# Fitting a nanobody to a Lactococcus DUF2513 protein

A tryptophan on a β-strand is the most distinctive residue of this site, which also takes in neighbouring strands, loops and charged helical residues. The target is a DUF2513 domain-containing protein from Lactococcus.

Target sequence: MKLNEDCVRAVLLDVEEKYKFGDFLNLKDFEEGNSSMFSEEEIEYTIIRLEEAGFIIATIQWINGAPWHISVGSLTWQGHEFLDNVRDTKIWRETKEVASKAGSVSLSMLATIASSVITKSLGLN

Starting nanobody: QLQLVESGGGLVQAGGSMRLSCAASRNIEDDTVGWHRQAPGKQRELVAKIEDDSTKYADSVKGRFTISRDNTKNTVYLQMNSLKVEDTAVYYCAAASRWGTDIYWGQGTQVTVSS

Predicted structure:
Amino acid sequence: MKLNEDCVRAVLLDVEEKYKFGDFLNLKDFEEGNSSMFSEEEIEYTIIRLEEAGFIIATIQWINGAPWHISVGSLTWQGHEFLDNVRDTKIWRETKEVASKAGSVSLSMLATIASSVITKSLGLN
Amino acid sequence: QLQLVESGGGLVQAGGSMRLSCAASRNIEDDTVGWHRQAPGKQRELVAKIEDDSTKYADSVKGRFTISRDNTKNTVYLQMNSLKVEDTAVYYCAAASRWGTDIYWGQGTQVTVSS
């Protein structure tokens, strides 16, 4: 499975929008939000990688090598920082355009590119 | 805490039908509930899962098994039709709440399909 950067952004937006203290999100909360255009398996894979990368707090219960239950909490500090760079649709589109010239790039490189795009848009060079 | 008690297992001839029940100690309307099975010498595998109105089935049982729930009885059902000898296993009910991270399991019910 490939990590879909658009699904990454959509999941992070859903977590930011829907998380409340004392409440956990389940997979259905992503199927009814910004992530609704992605398959269930793609959303699951994205959540697993974002938890591994430290962008969200989540618990994944595994049965026979497949995710059975997913409980998602909040964004982490790193998740907020990433999302703040890519939240704006125009910035995100420009970030992906720059990234496409380099071929395949990591999430950390996407964040770096997004920060540079923001800096240029503000005239700070 | 959540307690789950399975019932309805037993011996059935191939081609027959059987309905399993999973009675919960509390309302499970908002929970993810599933049926899993374990045949001798094999790993426990997903059979069916229900979360809200969404259902998911293992490929080996699609079209033959139906998961459903009755929230007024805090009970989830597995209707098993066109049973095969390969369906012989201990069937376990599992549930996870929307608010928690634990999976709760029942003790299991034996289903034996004879040819």

All structures and binding effects here are computed, not measured. Numbering is sequential along each chain and follows no antibody scheme. Each round makes replacements in the template, the best nanobody so far.

## Round 1: Ala94→Trp

Ala94 is in CDR3, and its contacts are unknown because the starting design has no reliable pose. With tryptophan, the design ranks worse and still cannot be placed confidently.

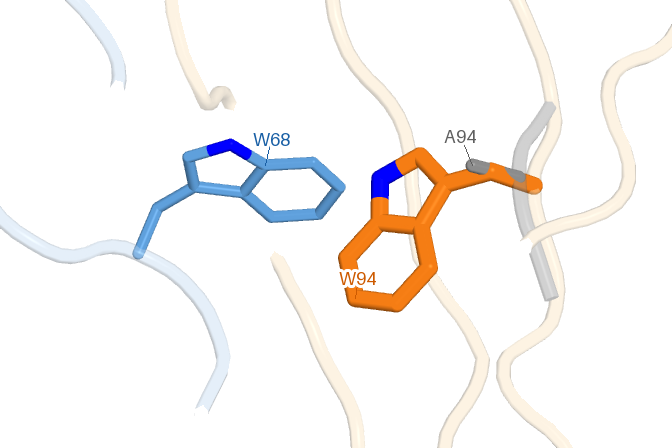
Ala94→Trp near target Trp68, with the old binder laid onto the new pose, the old side chain gray, the new one orange and target residues blue. Each close-up shows one of several predicted models, with close polar atoms joined by dashes; the text follows the consensus of the predictions, so the two can differ.

## Round 2: Ala94→Met

The same alanine becomes a long, flexible methionine. Predicted affinity falls, and there is no dependable pose to explain why.

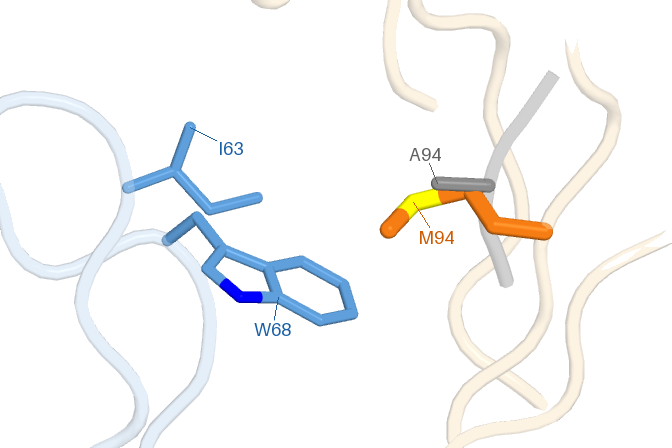
Ala94→Met beside target Ile63 and Trp68.

## Round 3: Glu51→Arg/Thr101→Ser

This pair reverses a CDR2 charge and removes a CDR3 methyl group. The ranking hardly moves, and the docking stays uncertain.

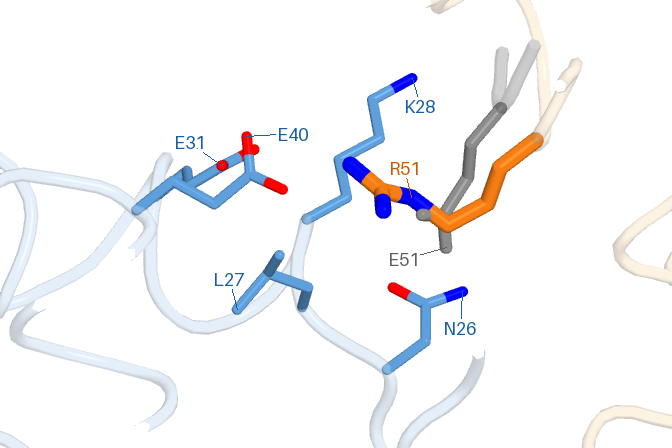
Glu51→Arg with target Asn26, Lys28, Glu31 and Glu40.

## Round 4: Ala96→Arg/Arg98→Asp/Trp99→Gly

These replacements rearrange the charges of CDR3 and remove an aromatic side chain. Together they are predicted to weaken binding, with no trustworthy contacts to interpret.

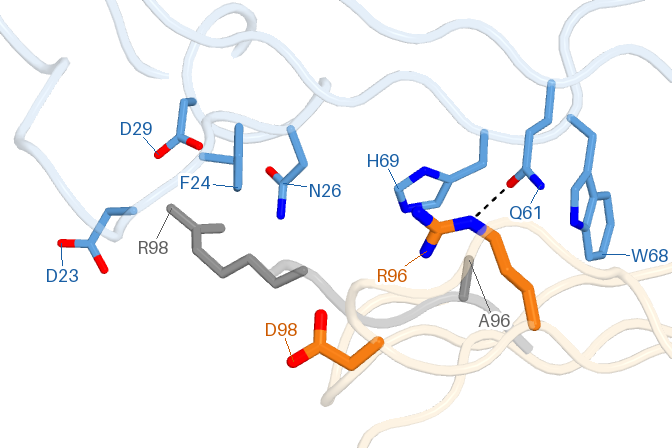
Ala96→Arg/Arg98→Asp with target Asp23, Phe24, Trp68 and His69.

## Round 5: Ala95→Trp/Ala96→Gln

Adjacent CDR3 alanines both grow larger. The variant ranks worse, and its placement remains unresolved.

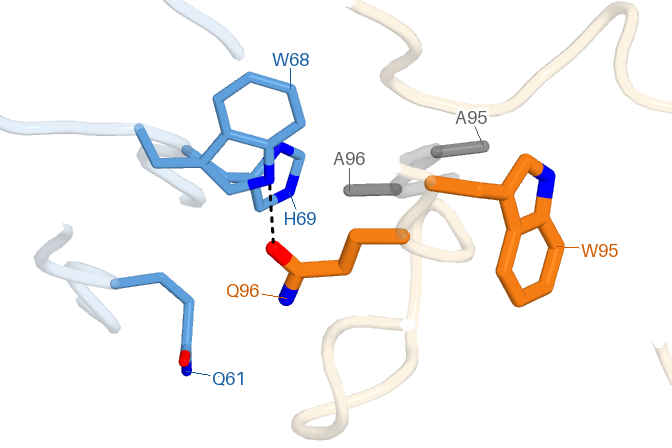
Ala95→Trp/Ala96→Gln near target Gln61, Trp68 and His69.

## Round 6: Ala96→Asn/Trp99→Asn

Polar amides replace two hydrophobic CDR3 side chains. Predicted binding is about the same, again without a settled pose, so the starting design remains the template.

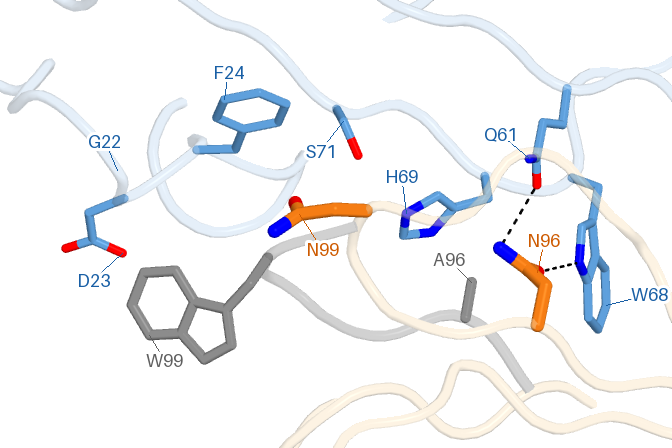
Ala96→Asn/Trp99→Asn with target Phe24, Gln61, Trp68 and Ser71.

## Round 7: Arg98→Pro

Arg98, a flexible CDR3 residue with no assignable contacts, becomes proline. This is predicted to strengthen binding, and the variant becomes the template.

A confident pose appears, with Pro98 against target Phe24 and its backbone hydrogen-bonded to target His69 and Ser71. Proline restricts the backbone, so it may hold the loop in a shape that suits this strand.

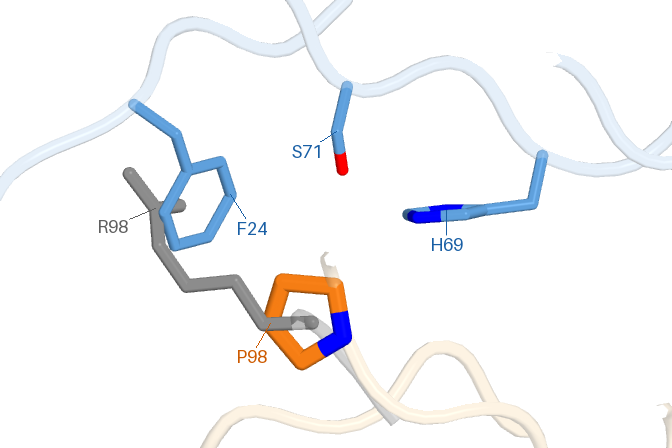
Arg98→Pro with target Phe24, His69 and Ser71, the old binder laid onto the new pose.

## Round 8: Thr32→Asp/Ser97→Ile/Gly100→Arg

Thr32 in CDR1 rests on target Trp68 and His69, hydrogen-bonding to the latter. In CDR3, Ser97 grazes target Gln61 and His69, and Gly100 makes a backbone hydrogen bond to Gln61.

The modelled interface deteriorates, and the pose becomes unreliable. A charge against the tryptophan or crowding in the loop could be responsible, but these cannot be separated.

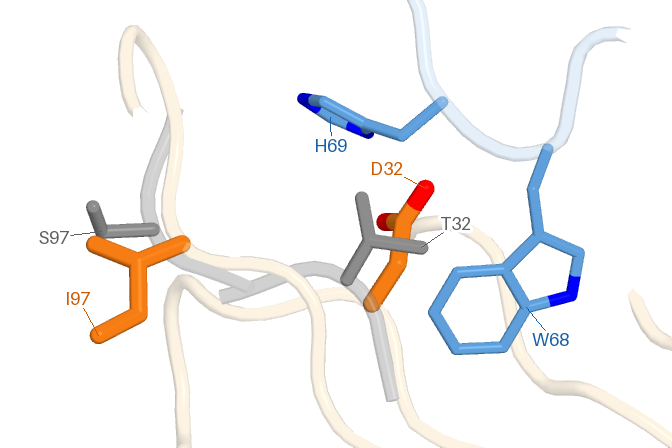
Thr32→Asp/Ser97→Ile beside target Trp68 and His69.

## Round 9: Thr32→Leu

Now Thr32 changes alone, giving up the hydroxyl that can bond to target His69. The replacement is predicted to be tolerated, with no gain, and the template stays.

Leucine still covers target Trp68 and His69. Binder Trp99 gains contact with target Ile57, while binder Lys49 loses its packing on Trp68. The threonine's hydrogen bond seems dispensable when its packing is preserved.

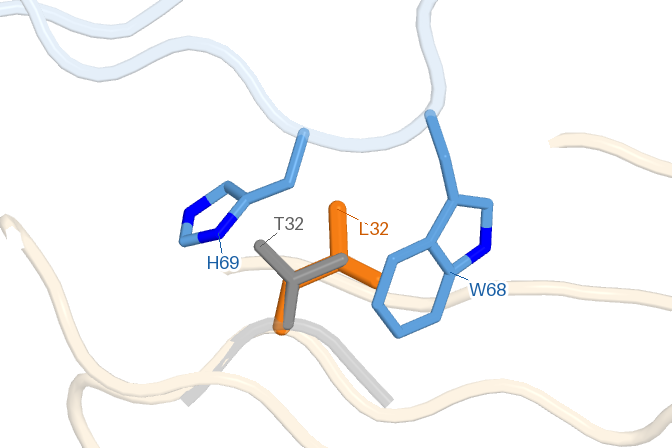
Thr32→Leu with target Trp68 and His69.

## Round 10: Ala96→Met/Asp102→His

In CDR3, Ala96 sits against target Trp68 and Asp102 brushes target Gln61. Predicted affinity falls, and the docking loses its certainty. Methionine may be too large beside the tryptophan, although the histidine could also contribute.

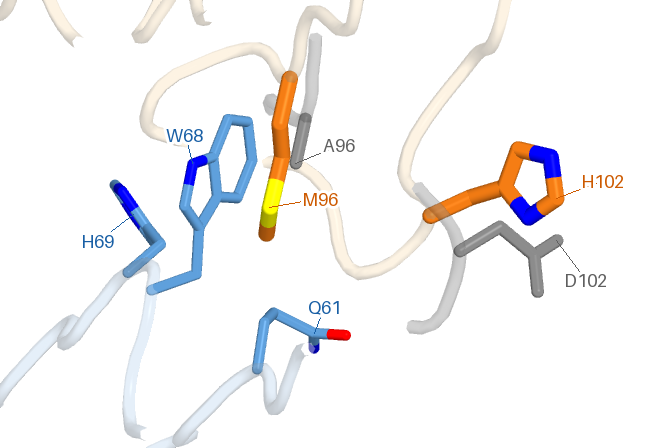
Ala96→Met/Asp102→His near target Gln61, Trp68 and His69.

## Round 11: Trp99→Leu

Trp99 in CDR3 spreads across target Phe24, Ala58, Thr59, Ser71, Val72 and Gly73. Leucine is predicted to be damaging and leaves no reliable pose. Hydrophobicity alone seems insufficient for a patch that a broad, flat ring can span.

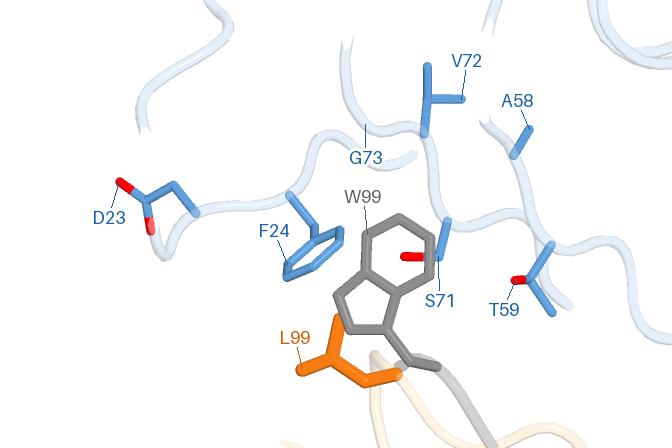
Trp99→Leu with target Phe24, Ala58, Thr59 and Ser71 to Gly73.

## Round 12: Ala96→Gly/Gly100→Ser

Ala96 touches target Trp68, and Gly100 has its backbone bond to target Gln61. The variant ranks level with the template and is not kept.

Gly96 loses the tryptophan contact, while Ser100 retains the backbone bond, which needs no particular side chain. New CDR2 contacts, including a salt bridge from Asp52 to target Lys28, may offset the loss.

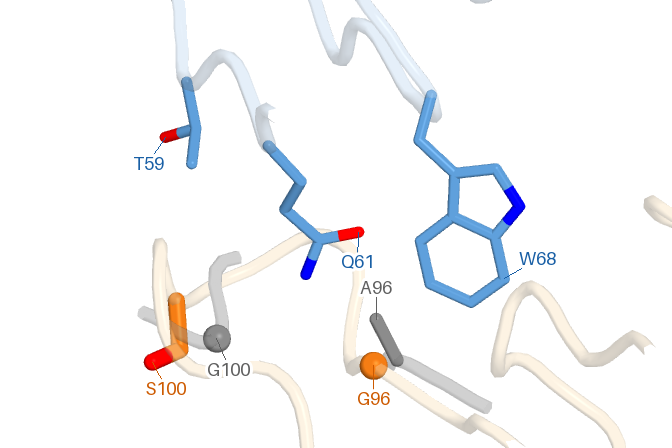
Ala96→Gly/Gly100→Ser with target Thr59, Gln61 and Trp68.

## Round 13: Lys49→Leu/Ser97→Thr

Lys49 in CDR2 lies along target Trp68 and hydrogen-bonds to its backbone, whereas Ser97 only skims target Gln61 and His69. The design ranks far worse and can no longer be placed confidently.

Leucine has no amine to make that bond, which is the likelier cause, though the branched threonine is not ruled out.

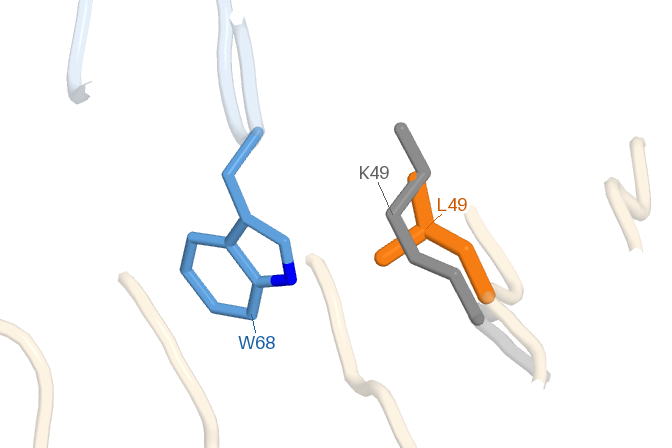
Lys49→Leu beside target Trp68.

## Round 14: Asp52→Lys

Asp52 in CDR2 makes only marginal contact with target Asn26. Predicted affinity rises with the charge reversal, and Lys52 joins the template.

The lysine forms a salt bridge with target Asp23, lies against target Phe24 and hydrogen-bonds to its backbone. Both length and positive charge probably suit this acidic loop. Nearby, binder Asp30 reaches Phe24 and binder Ser54 meets target Lys28, although binder Glu51 loses a hydrogen bond to target His69.

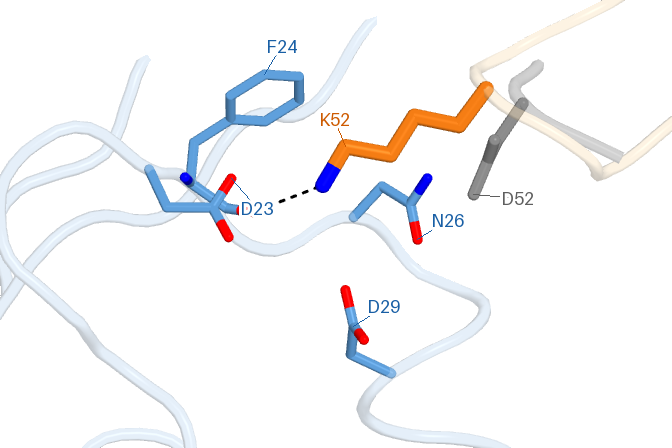
Asp52→Lys with target Asp23, Phe24, Asn26 and Asp29.

## Round 15: Asp30→Phe/Ser54→Ala/Ser97→Ala

Asp30 in CDR1 contacts target Phe24, Ser54 in CDR2 contacts target Lys28, and Ser97 now has a backbone bond to target His69. The modelled interface improves, and all three replacements are carried forward.

Each keeps the same partner, so the contacts do not explain the gain. An aromatic ring is plausibly a better neighbour for Phe24 than a carboxylate, but that change is not tested alone.

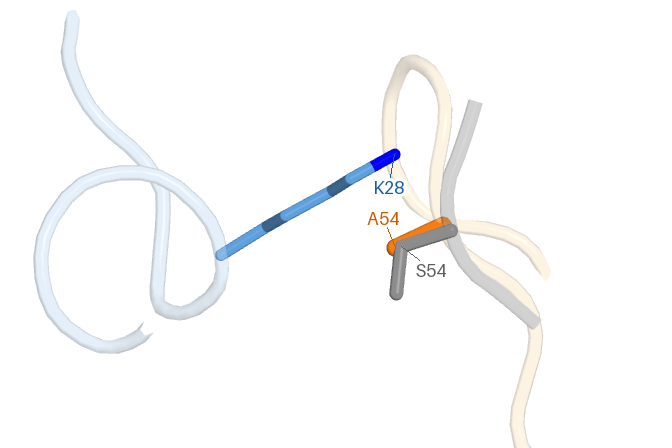
Ser54→Ala beside target Lys28.

## Round 16: Phe30→Trp/Ala54→Arg

Phe30 leans on target Phe24, and Ala54 on target Lys28. Enlarging both is predicted to be advantageous, giving a new template.

Trp30 stays on Phe24. Arg54 runs along target Leu27 and Lys28 and forms salt bridges with target Glu31 and Glu40, while binder Asp53 gains a hydrogen bond to target Asn26. Charge pairing with the helical glutamates probably helps, though the larger ring may share the credit.

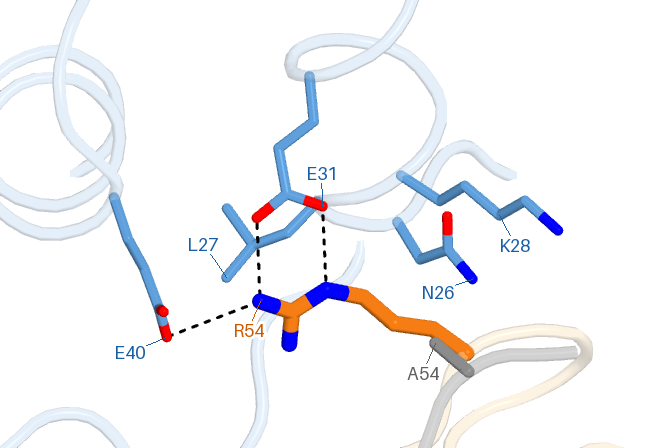
Ala54→Arg with target Leu27, Lys28, Glu31 and Glu40.

## Round 17: Arg54→Ile

Arg54, paired with target Glu31 and Glu40, becomes a shorter, uncharged residue. Predicted affinity falls sharply.

Isoleucine touches target Asn26 and Lys28 but cannot form salt bridges. This single change suggests that arginine's reach and charge supply something that packing alone cannot.

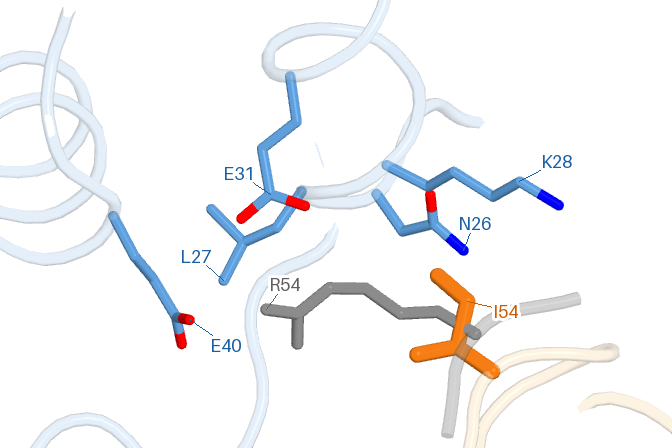
Arg54→Ile with target Asn26, Lys28, Glu31 and Glu40.

## Round 18: Trp99→Gly

This removes the side chain that spans target Phe24 and the adjoining strands. It is predicted to weaken binding greatly.

Gly99 makes only a backbone bond to target Ser71. Binder Trp30 also leaves Phe24, and binder Lys52 loses its salt bridge to target Asp23, so the Trp99 ring probably helps seat the other loops too.

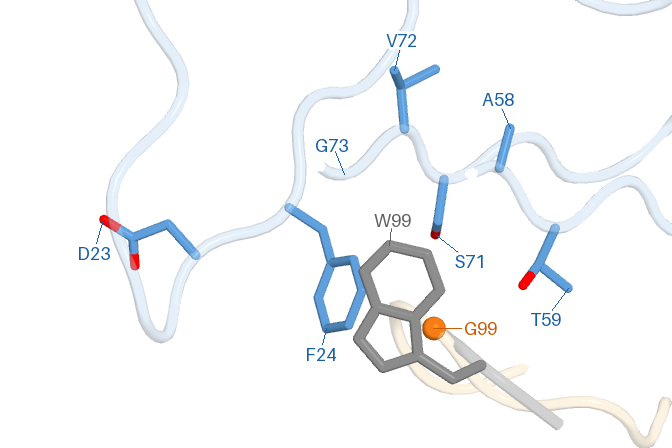
Trp99→Gly with target Asp23, Phe24, Thr59 and Ser71.

## Round 19: Pro98→Arg/Trp99→Gly

Both CDR3 residues contact target Phe24, and Pro98 also bonds through its backbone to target His69 and Ser71. The variant ranks far worse.

Arg98 finds a salt bridge with target Asp23, but binder positions 30, 98 and 99 all lose their packing on Phe24. The new charge pair apparently cannot make up for that loss.

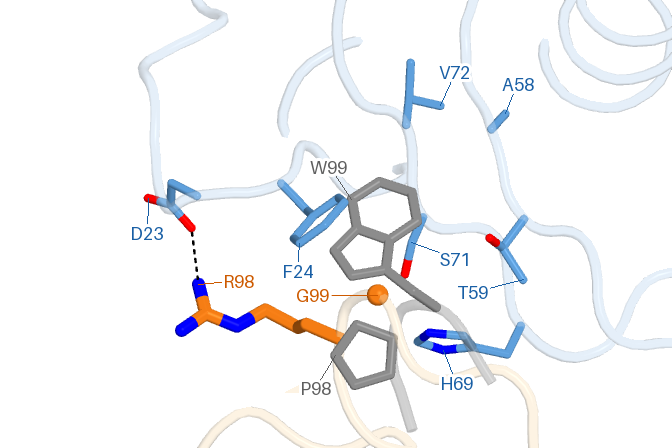
Pro98→Arg/Trp99→Gly with target Asp23, Phe24, His69 and Ser71.

## What the target wants

The best design is the template from round 16, carrying Asp30→Trp/Asp52→Lys/Ser54→Arg/Ser97→Ala/Arg98→Pro. It ranks far better than the start and has a confidently predicted interface.

Final sequence: QLQLVESGGGLVQAGGSMRLSCAASRNIEWDTVGWHRQAPGKQRELVAKIEKDRTKYADSVKGRFTISRDNTKNTVYLQMNSLKVEDTAVYYCAAAAPWGTDIYWGQGTQVTVSS

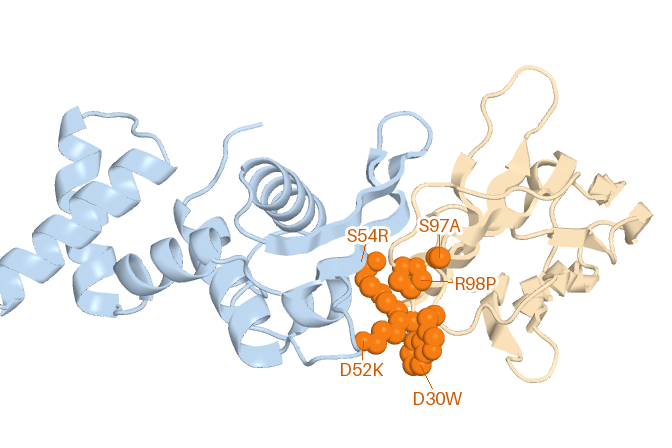
The whole final complex, with the target pale blue, the binder pale orange and side chains that differ from the start as orange spheres.

The predictions favor a binder that surrounds target Phe24 with proline at 98, tryptophan at 99 and probably an aromatic residue at 30. In CDR2, they favor long, positive side chains: Lys52 for target Asp23, and Arg54 for target Glu31 and Glu40, with binder Lys56 also pairing with Glu40.

Target Trp68 is enclosed by binder Thr32, His36, Lys49, Ala94 and Ile103. Here the models accept threonine or leucine at 32 and suggest keeping lysine at 49. They disfavor shrinking Trp99 or exchanging Arg54 for a short hydrophobic residue. Bulky side chains at binder positions 94 to 96 also look best avoided, though that evidence rests on uncertain poses and, in part, on combined replacements.